# Designing an antibody against the toxin RelE

The target is addiction module toxin RelE from a Chromatiales bacterium: MKLSFTSRASDDVQSIARFYARLHRSLGVDFINELYRTVSHLPANPELAPRVFRAYRRLTLRRFPYYVIYRIDREANLIRIAAVFHQHRRPDDWRGRVEEPTATYKITRIAA

The starting antibody Fv, numbered sequentially along each chain: VH: EVQLVESGGGLVQPGGSLRLSCAASGYTSIAYAVHWVRQAPGKGLEWIGGIDPNNGITIFSPKFKGRFTISADTSKNTAYLQMNSLRAEDTAVYYCARLDFYDDSEYWGQGTLVTVSS VL: DIQMTQSPSSLSASVGDRVTITCRASSSDKSIDVHWYQQKPGKAPKLLIYSTSSLESGVPSRFSGSRSGTDFTLTISSLQPEDFATYYCQQLNSNNTFGQGTKVEIK

Predicted structure:
Amino acid sequence: MKLSFTSRASDDVQSIARFYARLHRSLGVDFINELYRTVSHLPANPELAPRVFRAYRRLTLRRFPYYVIYRIDREANLIRIAAVFHQHRRPDDWRGRVEEPTATYKITRIAA
Amino acid sequence: EVQLVESGGGLVQPGGSLRLSCAASGYTSIAYAVHWVRQAPGKGLEWIGGIDPNNGITIFSPKFKGRFTISADTSKNTAYLQMNSLRAEDTAVYYCARLDFYDDSEYWGQGTLVTVSS
Amino acid sequence: DIQMTQSPSSLSASVGDRVTITCRASSSDKSIDVHWYQQKPGKAPKLLIYSTSSLESGVPSRFSGSRSGTDFTLTISSLQPEDFATYYCQQLNSNNTFGQGTKVEIK
Repeated sequence: MKLSFTSRASDDVQSIARFYARLHRSLGVDFINELYRTVSHLPANPELAPRVFRAYRRLTLRRFPYYVIYRIDREANLIRIAAVFHQHRRPDDWRGRVEEPTATYKITRIAA
Repeated sequence: EVQLVESGGGLVQPGGSLRLSCAASGYTSIAYAVHWVRQAPGKGLEWIGGIDPNNGITIFSPKFKGRFTISADTSKNTAYLQMNSLRAEDTAVYYCARLDFYDDSEYWGQGTLVTVSS
Repeated sequence: DIQMTQSPSSLSASVGDRVTITCRASSSDKSIDVHWYQQKPGKAPKLLIYSTSSLESGVPSRFSGSRSGTDFTLTISSLQPEDFATYYCQQLNSNNTFGQGTKVEIK
């Protein structure tokens, strides 16, 4: 089972990494490394996080105050990552995103 | 309108300690960082370090690590710079700056003067 | 640590001039990134350019940033009266070191 980020989820990750890098480059790198380490376990354990809205599950990062919104697409054999949001951000913001009929998905290489 | 106010500056003897505050008003972002920059009289800018208040992660220039600490109280929308073992070379105007994730803006206070003199 | 050597240390220019300020990094690390700040006497620094070439919100488009090799450049395409100030670069890859500053004075 492979990972897939929507284009908007990829943008979330890049925006957060750039935010921390504006404070200090090593924090941007640390965020990217923790994000990848955390989501890399999902292919082997897709149900790691509980459902929180419809088929979507929320996986919390340990060091950074962000969570990953994903669902399991068994027909495509993919873990689909839809959002990476700050833990204090309103859930309605990502719930609205995942209800959009034009959501797009791509595999994105995250630069350090 | 976002406003940052540094406070706690003043005259202190060598070897002493001082705590600066950086209070934000007119804005309550959930995703922000604070960093501190100083400027000795007639000199350039020097970065001290920063903090993400939501996870307490701090990062410092190695020059200040061990003498200075940065903390934050999100309930008061305030960040702090604790300065210990102060030296004459630490005499400067101290600025706080706030980086907001969602509006892509960096806000600065007007600075507070710290004078270290015997 | 990565040192930033800023040049010139000062310059004189007239309104309307094209002004170029350079910071040279002591390392060729391609991941080096630079912010540019403007500071007027008695005022806090103001961010102009972040991440080498990105314009901060509310900053006039006459300001631009670029990189060539180890040289990072701030350009003011047509100097205005409010642009007479001291400019600093800051690298973000190590100790977040500032350059020594470039004072832009009226000719």

All structures and changes in binding described here are predicted, not measured.

## Around target F19, Y20 and L23

What happens with heavy-chain A31I/A33L and light-chain N95G?

Prediction: The candidate scores far above the start and becomes the reference, the design that further swaps build on. Heavy-chain I31 adds target F19 to its H86 contact, while L33 reaches beyond target F19 to Y20 and L23. The larger side chains plausibly fill out this hydrophobic patch, though light-chain G95, which grazes target H24, may contribute.

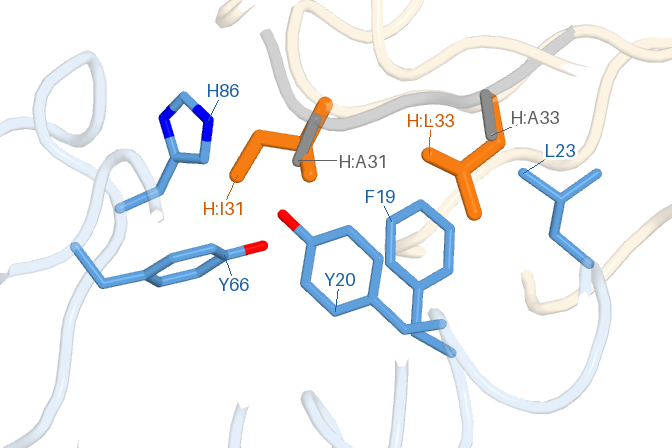
Heavy-chain A31I/A33L near target F19, Y20 and L23, with old side chains gray, new ones orange and the target blue. In every panel, a dashed line is a polar contact in that particular model; the text counts only contacts that most of the models share.

What about heavy-chain L33F with light-chain S31D/N93T?

Prediction: It scores far below the reference. Heavy-chain F33 gains target L27 but loses F19 and Y20. Light-chain D31 trades a hydrogen bond to target R25 for a salt bridge.

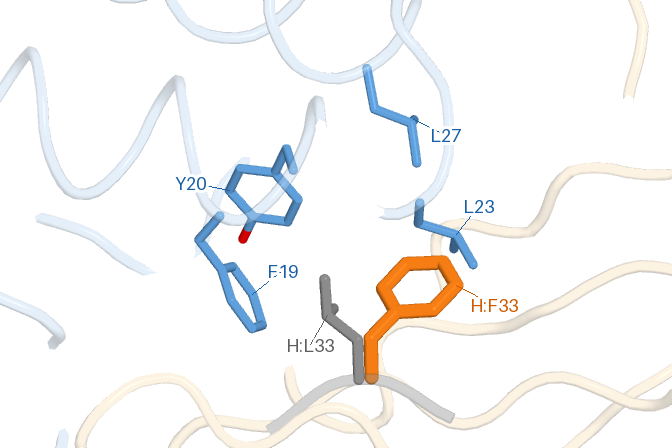
Heavy-chain L33F beside target F19, Y20, L23 and L27.

How does heavy-chain L33F/N54S/D100N fare with light-chain L92V?

Prediction: Binding is much less likely, by the model. Heavy-chain F33 keeps leucine's partners, and S54 moves from target H86 and H88 to P65. The contacts offer no clear explanation.

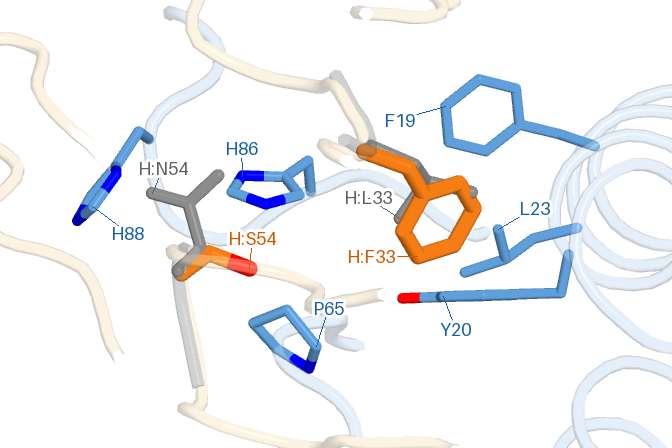
Heavy-chain L33F/N54S near target F19, P65 and H86.

And heavy-chain L33F/I57T/D104S with light-chain N93D?

Prediction: This falls far below the reference. Heavy-chain T57 loses packing against target R63 and F64, and S104 gives up the salt bridge to target R22. Every L33F candidate has dropped sharply, suggesting the rigid ring fits poorly, although it is never tested alone.

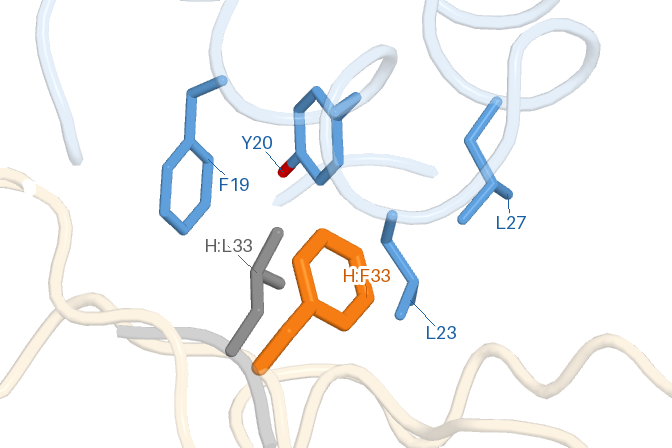
Heavy-chain L33F among target F19, Y20, L23 and L27.

## Target R22 and the surface around P65 and H86

What comes of heavy-chain I31G/D52Y/N55H with light-chain E56Q?

Prediction: It scores far lower, and the model cannot place it reliably. Likely costs include heavy-chain hydrogen bonds to target Y20 and the R63 backbone, and a light-chain salt bridge to target R22.

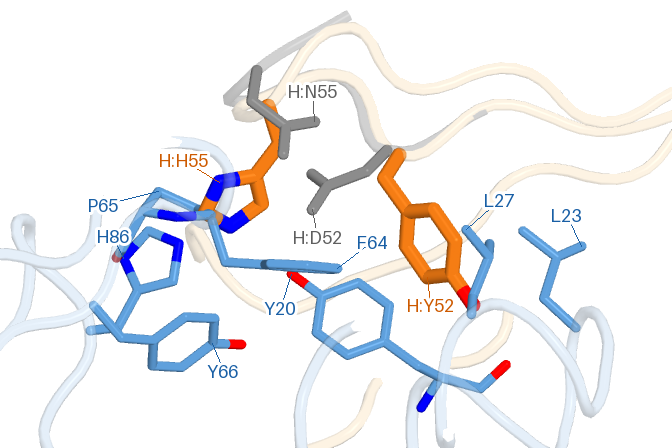
Heavy-chain D52Y/N55H overlaid on the reference pose, near target Y20 and P65.

Where does heavy-chain Y32S/G50R/N54V/D100G land?

Prediction: Far below the reference, with an uncertain binding geometry. Valine cannot keep heavy-chain N54's hydrogen bond to target H88, and arginine may not fit where glycine sat beside target L23.

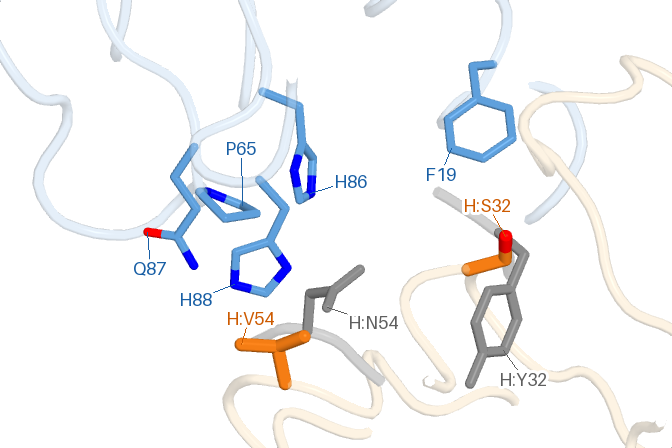
Heavy-chain Y32S/N54V overlaid on the reference pose, near target F19, H86 and H88.

What do heavy-chain E106S and light-chain Y50V/L92E do?

Prediction: They make binding less likely, by the model. Light-chain E92 exchanges a backbone hydrogen bond with target R25 for a salt bridge to R22. That arginine, however, loses light-chain Y50's packing and its bridge to heavy-chain D104, which may outweigh the gain.

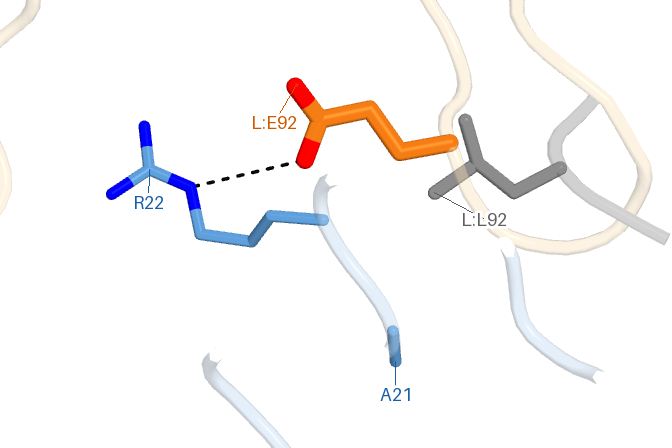
Light-chain L92E beside target A21 and R22.

How does heavy-chain I30P/I31V/N54S compare?

Prediction: It scores above the reference and replaces it. Heavy-chain V31 retains target F19 and H86, while P30 makes only glancing contact. S54 hydrogen-bonds to target H86 instead of H88 and rests against P65, so a short polar side chain may suit this spot.

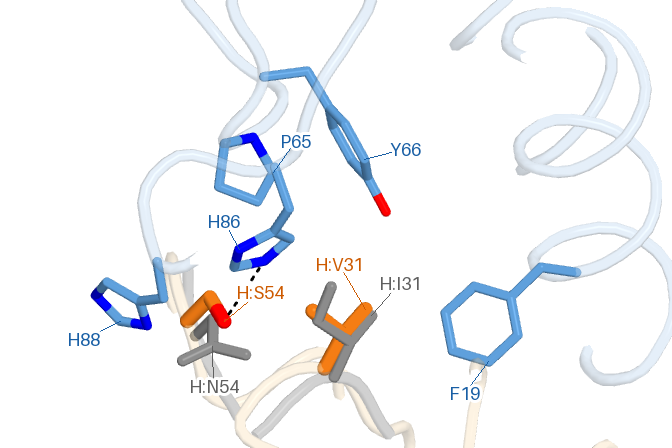
Heavy-chain I31V/N54S near target F19, P65 and H86.

What follows from heavy-chain V31Y/N55R/L99D?

Prediction: The candidate scores far lower. Heavy-chain Y31 and R55 form new hydrogen bonds, and D99 pairs with target R22, but positions 31 and 99 both leave target F19. Polar gains apparently do not repay the lost hydrophobic packing.

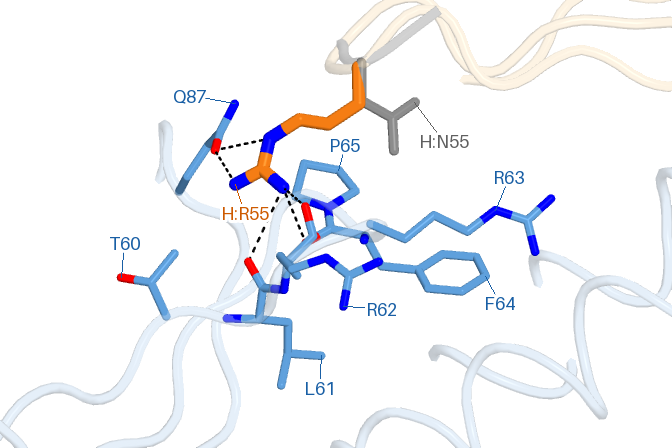
Heavy-chain N55R beside target L61, R62, F64 and Q87.

## Target L23 to L27, and R89

What about heavy-chain P30E/I59S with light-chain N96Q?

Prediction: It scores below the reference. Heavy-chain S59 hydrogen-bonds to the target L23 backbone but loses isoleucine's packing against H24 and L27, a plausible cost. Light-chain Q96 drops asparagine's bond to that same backbone.

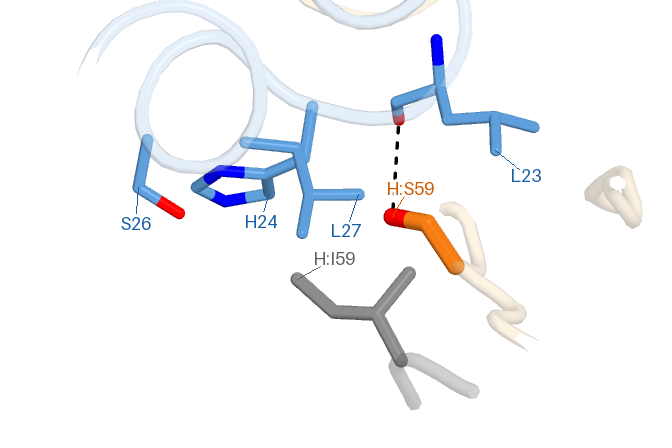
Heavy-chain I59S near target L23, H24 and L27.

How do heavy-chain Y102D/D103T and light-chain L92T/N96G fare?

Prediction: This candidate is more likely to bind, by the model, and becomes the reference. Heavy-chain D102 forms a salt bridge with target R89, which tyrosine only brushed. That may offset light-chain G96's lost hydrogen bond to target L23. Light-chain T92 keeps the backbone bond to target R25, and heavy-chain T103 makes no lasting contact.

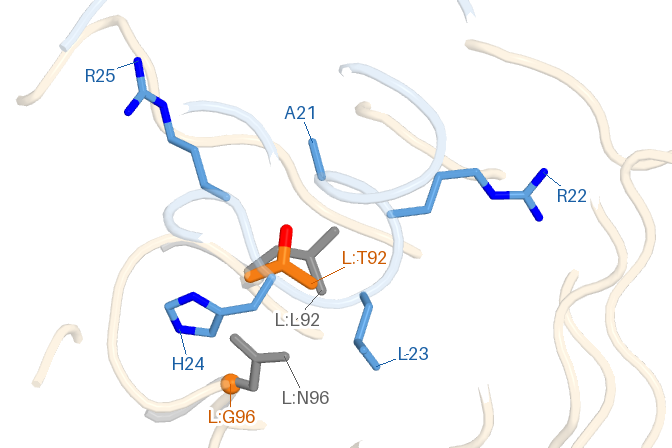
Light-chain L92T/N96G beside target L23, H24 and R25.

What happens with heavy-chain H35Y/I59S and light-chain S31D/T92Y?

Prediction: They score far below the reference. Both light-chain positions lose their hydrogen bonds to target R25, and heavy-chain S59 lets go of target L23 and L27, probably loosening this whole stretch.

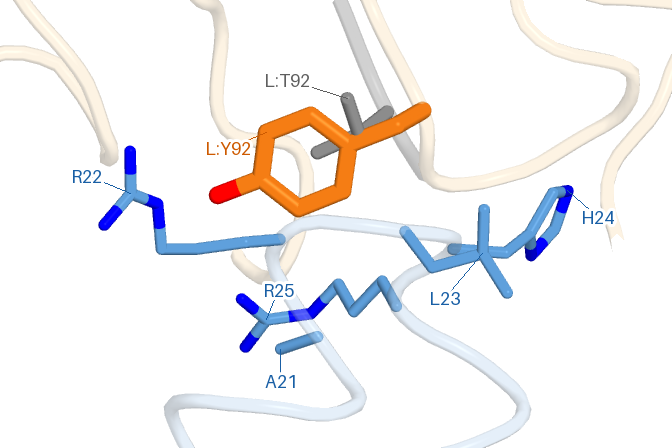
Light-chain T92Y near target A21, L23 and R25.

And heavy-chain V31A/L33N/D100F with light-chain G96N?

Prediction: The model finds binding much less likely. Heavy-chain N33 brings a polar amide into the hydrophobic patch and loses target Y20. The salt bridges from heavy-chain D102 and D104 to target R89 and R22 also disappear, though heavy-chain E106 picks up R22.

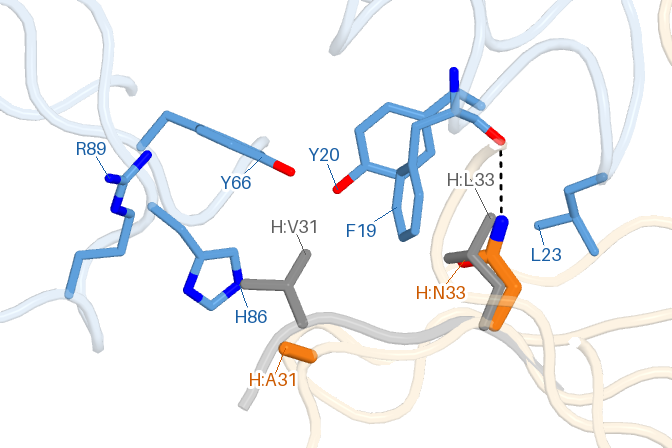
Heavy-chain V31A/L33N near target F19, Y20 and H86.

## The target loops at R63 and H88

Where does heavy-chain P30T/V31I/N55S land?

Prediction: About level with the reference, which stays. Heavy-chain I31 adds packing against target F19 and R89, while S55 loses the hydrogen bond to the target R63 backbone. The effects may cancel.

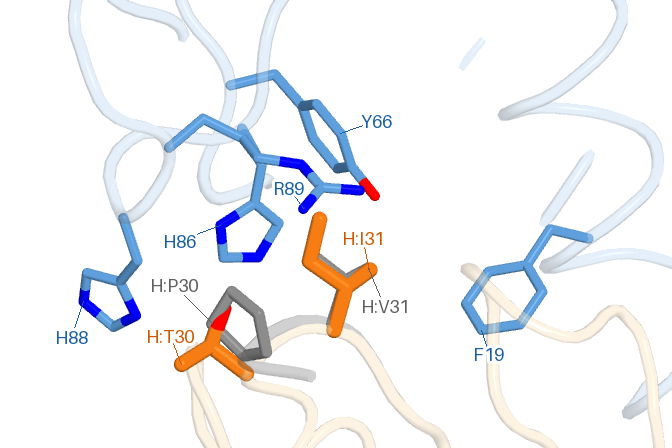
Heavy-chain P30T/V31I near target F19, H86, H88 and R89.

What do heavy-chain N55E/I57Y/I59S and light-chain S51Y bring?

Prediction: A candidate scoring far below the reference. Both tyrosines add hydrogen bonds, but heavy-chain E55 loses the bond to target R63, and S59 loses target L23 and H24. Those original contacts may matter more.

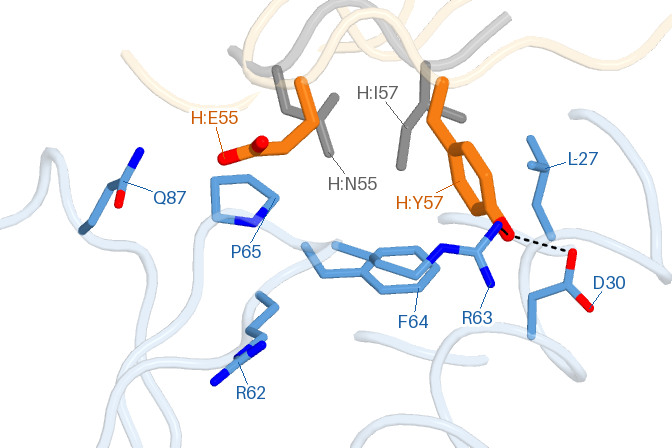
Heavy-chain N55E/I57Y near target D30, R63, F64 and P65.

How does heavy-chain G50L/S54P with light-chain G96S compare?

Prediction: It scores far lower, with no dependable model of the complex. Proline removes the hydroxyl that bonded to target H86 and may distort the loop, while leucine may crowd target L23.

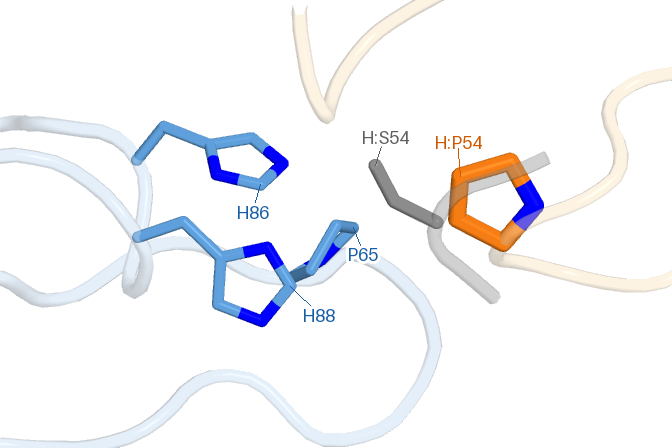
Heavy-chain S54P overlaid on the reference pose, near target P65, H86 and H88.

## The whole interface

The best design scores far above the start and has a confidently predicted interface. It carries heavy-chain I30P/A31V/A33L/N54S/Y102D/D103T and light-chain L92T/N95G/N96G.

Its sequence: VH: EVQLVESGGGLVQPGGSLRLSCAASGYTSPVYLVHWVRQAPGKGLEWIGGIDPSNGITIFSPKFKGRFTISADTSKNTAYLQMNSLRAEDTAVYYCARLDFDTDSEYWGQGTLVTVSS VL: DIQMTQSPSSLSASVGDRVTITCRASSSDKSIDVHWYQQKPGKAPKLLIYSTSSLESGVPSRFSGSRSGTDFTLTISSLQPEDFATYYCQQTNSGGTFGQGTKVEIK

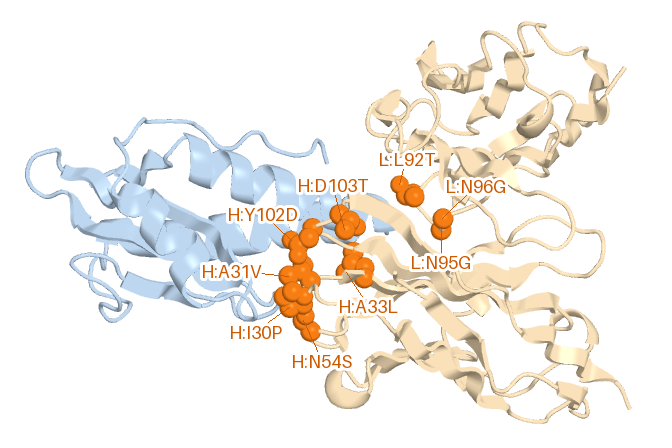
The final complex, with the target pale blue, the binder pale orange and side chains changed from the start as orange spheres.

Because swaps always came in groups, lessons about single positions are inferences. The predictions favor hydrophobic cover for target F19, Y20, L23 and L27, supplied by heavy-chain L33, I59, L99 and F101. Beside them, heavy-chain I57 meets target F64, and valine or isoleucine at heavy-chain 31 meets target H86.

Around that core, they favor acids facing arginines: heavy-chain D102 at target R89, and heavy-chain D104 and light-chain E56 at target R22. Compact polar residues supply hydrogen bonds, from heavy-chain D52, S54 and N55 to target Y20, H86 and the R63 backbone, and from light-chain S31 and the T92 backbone to target R25.

The predictions disfavor candidates with phenylalanine or asparagine at heavy-chain 33, serine at heavy-chain 59, or a large residue replacing heavy-chain G50. Extra hydrogen bonds and salt bridges look most promising when the hydrophobic core stays intact.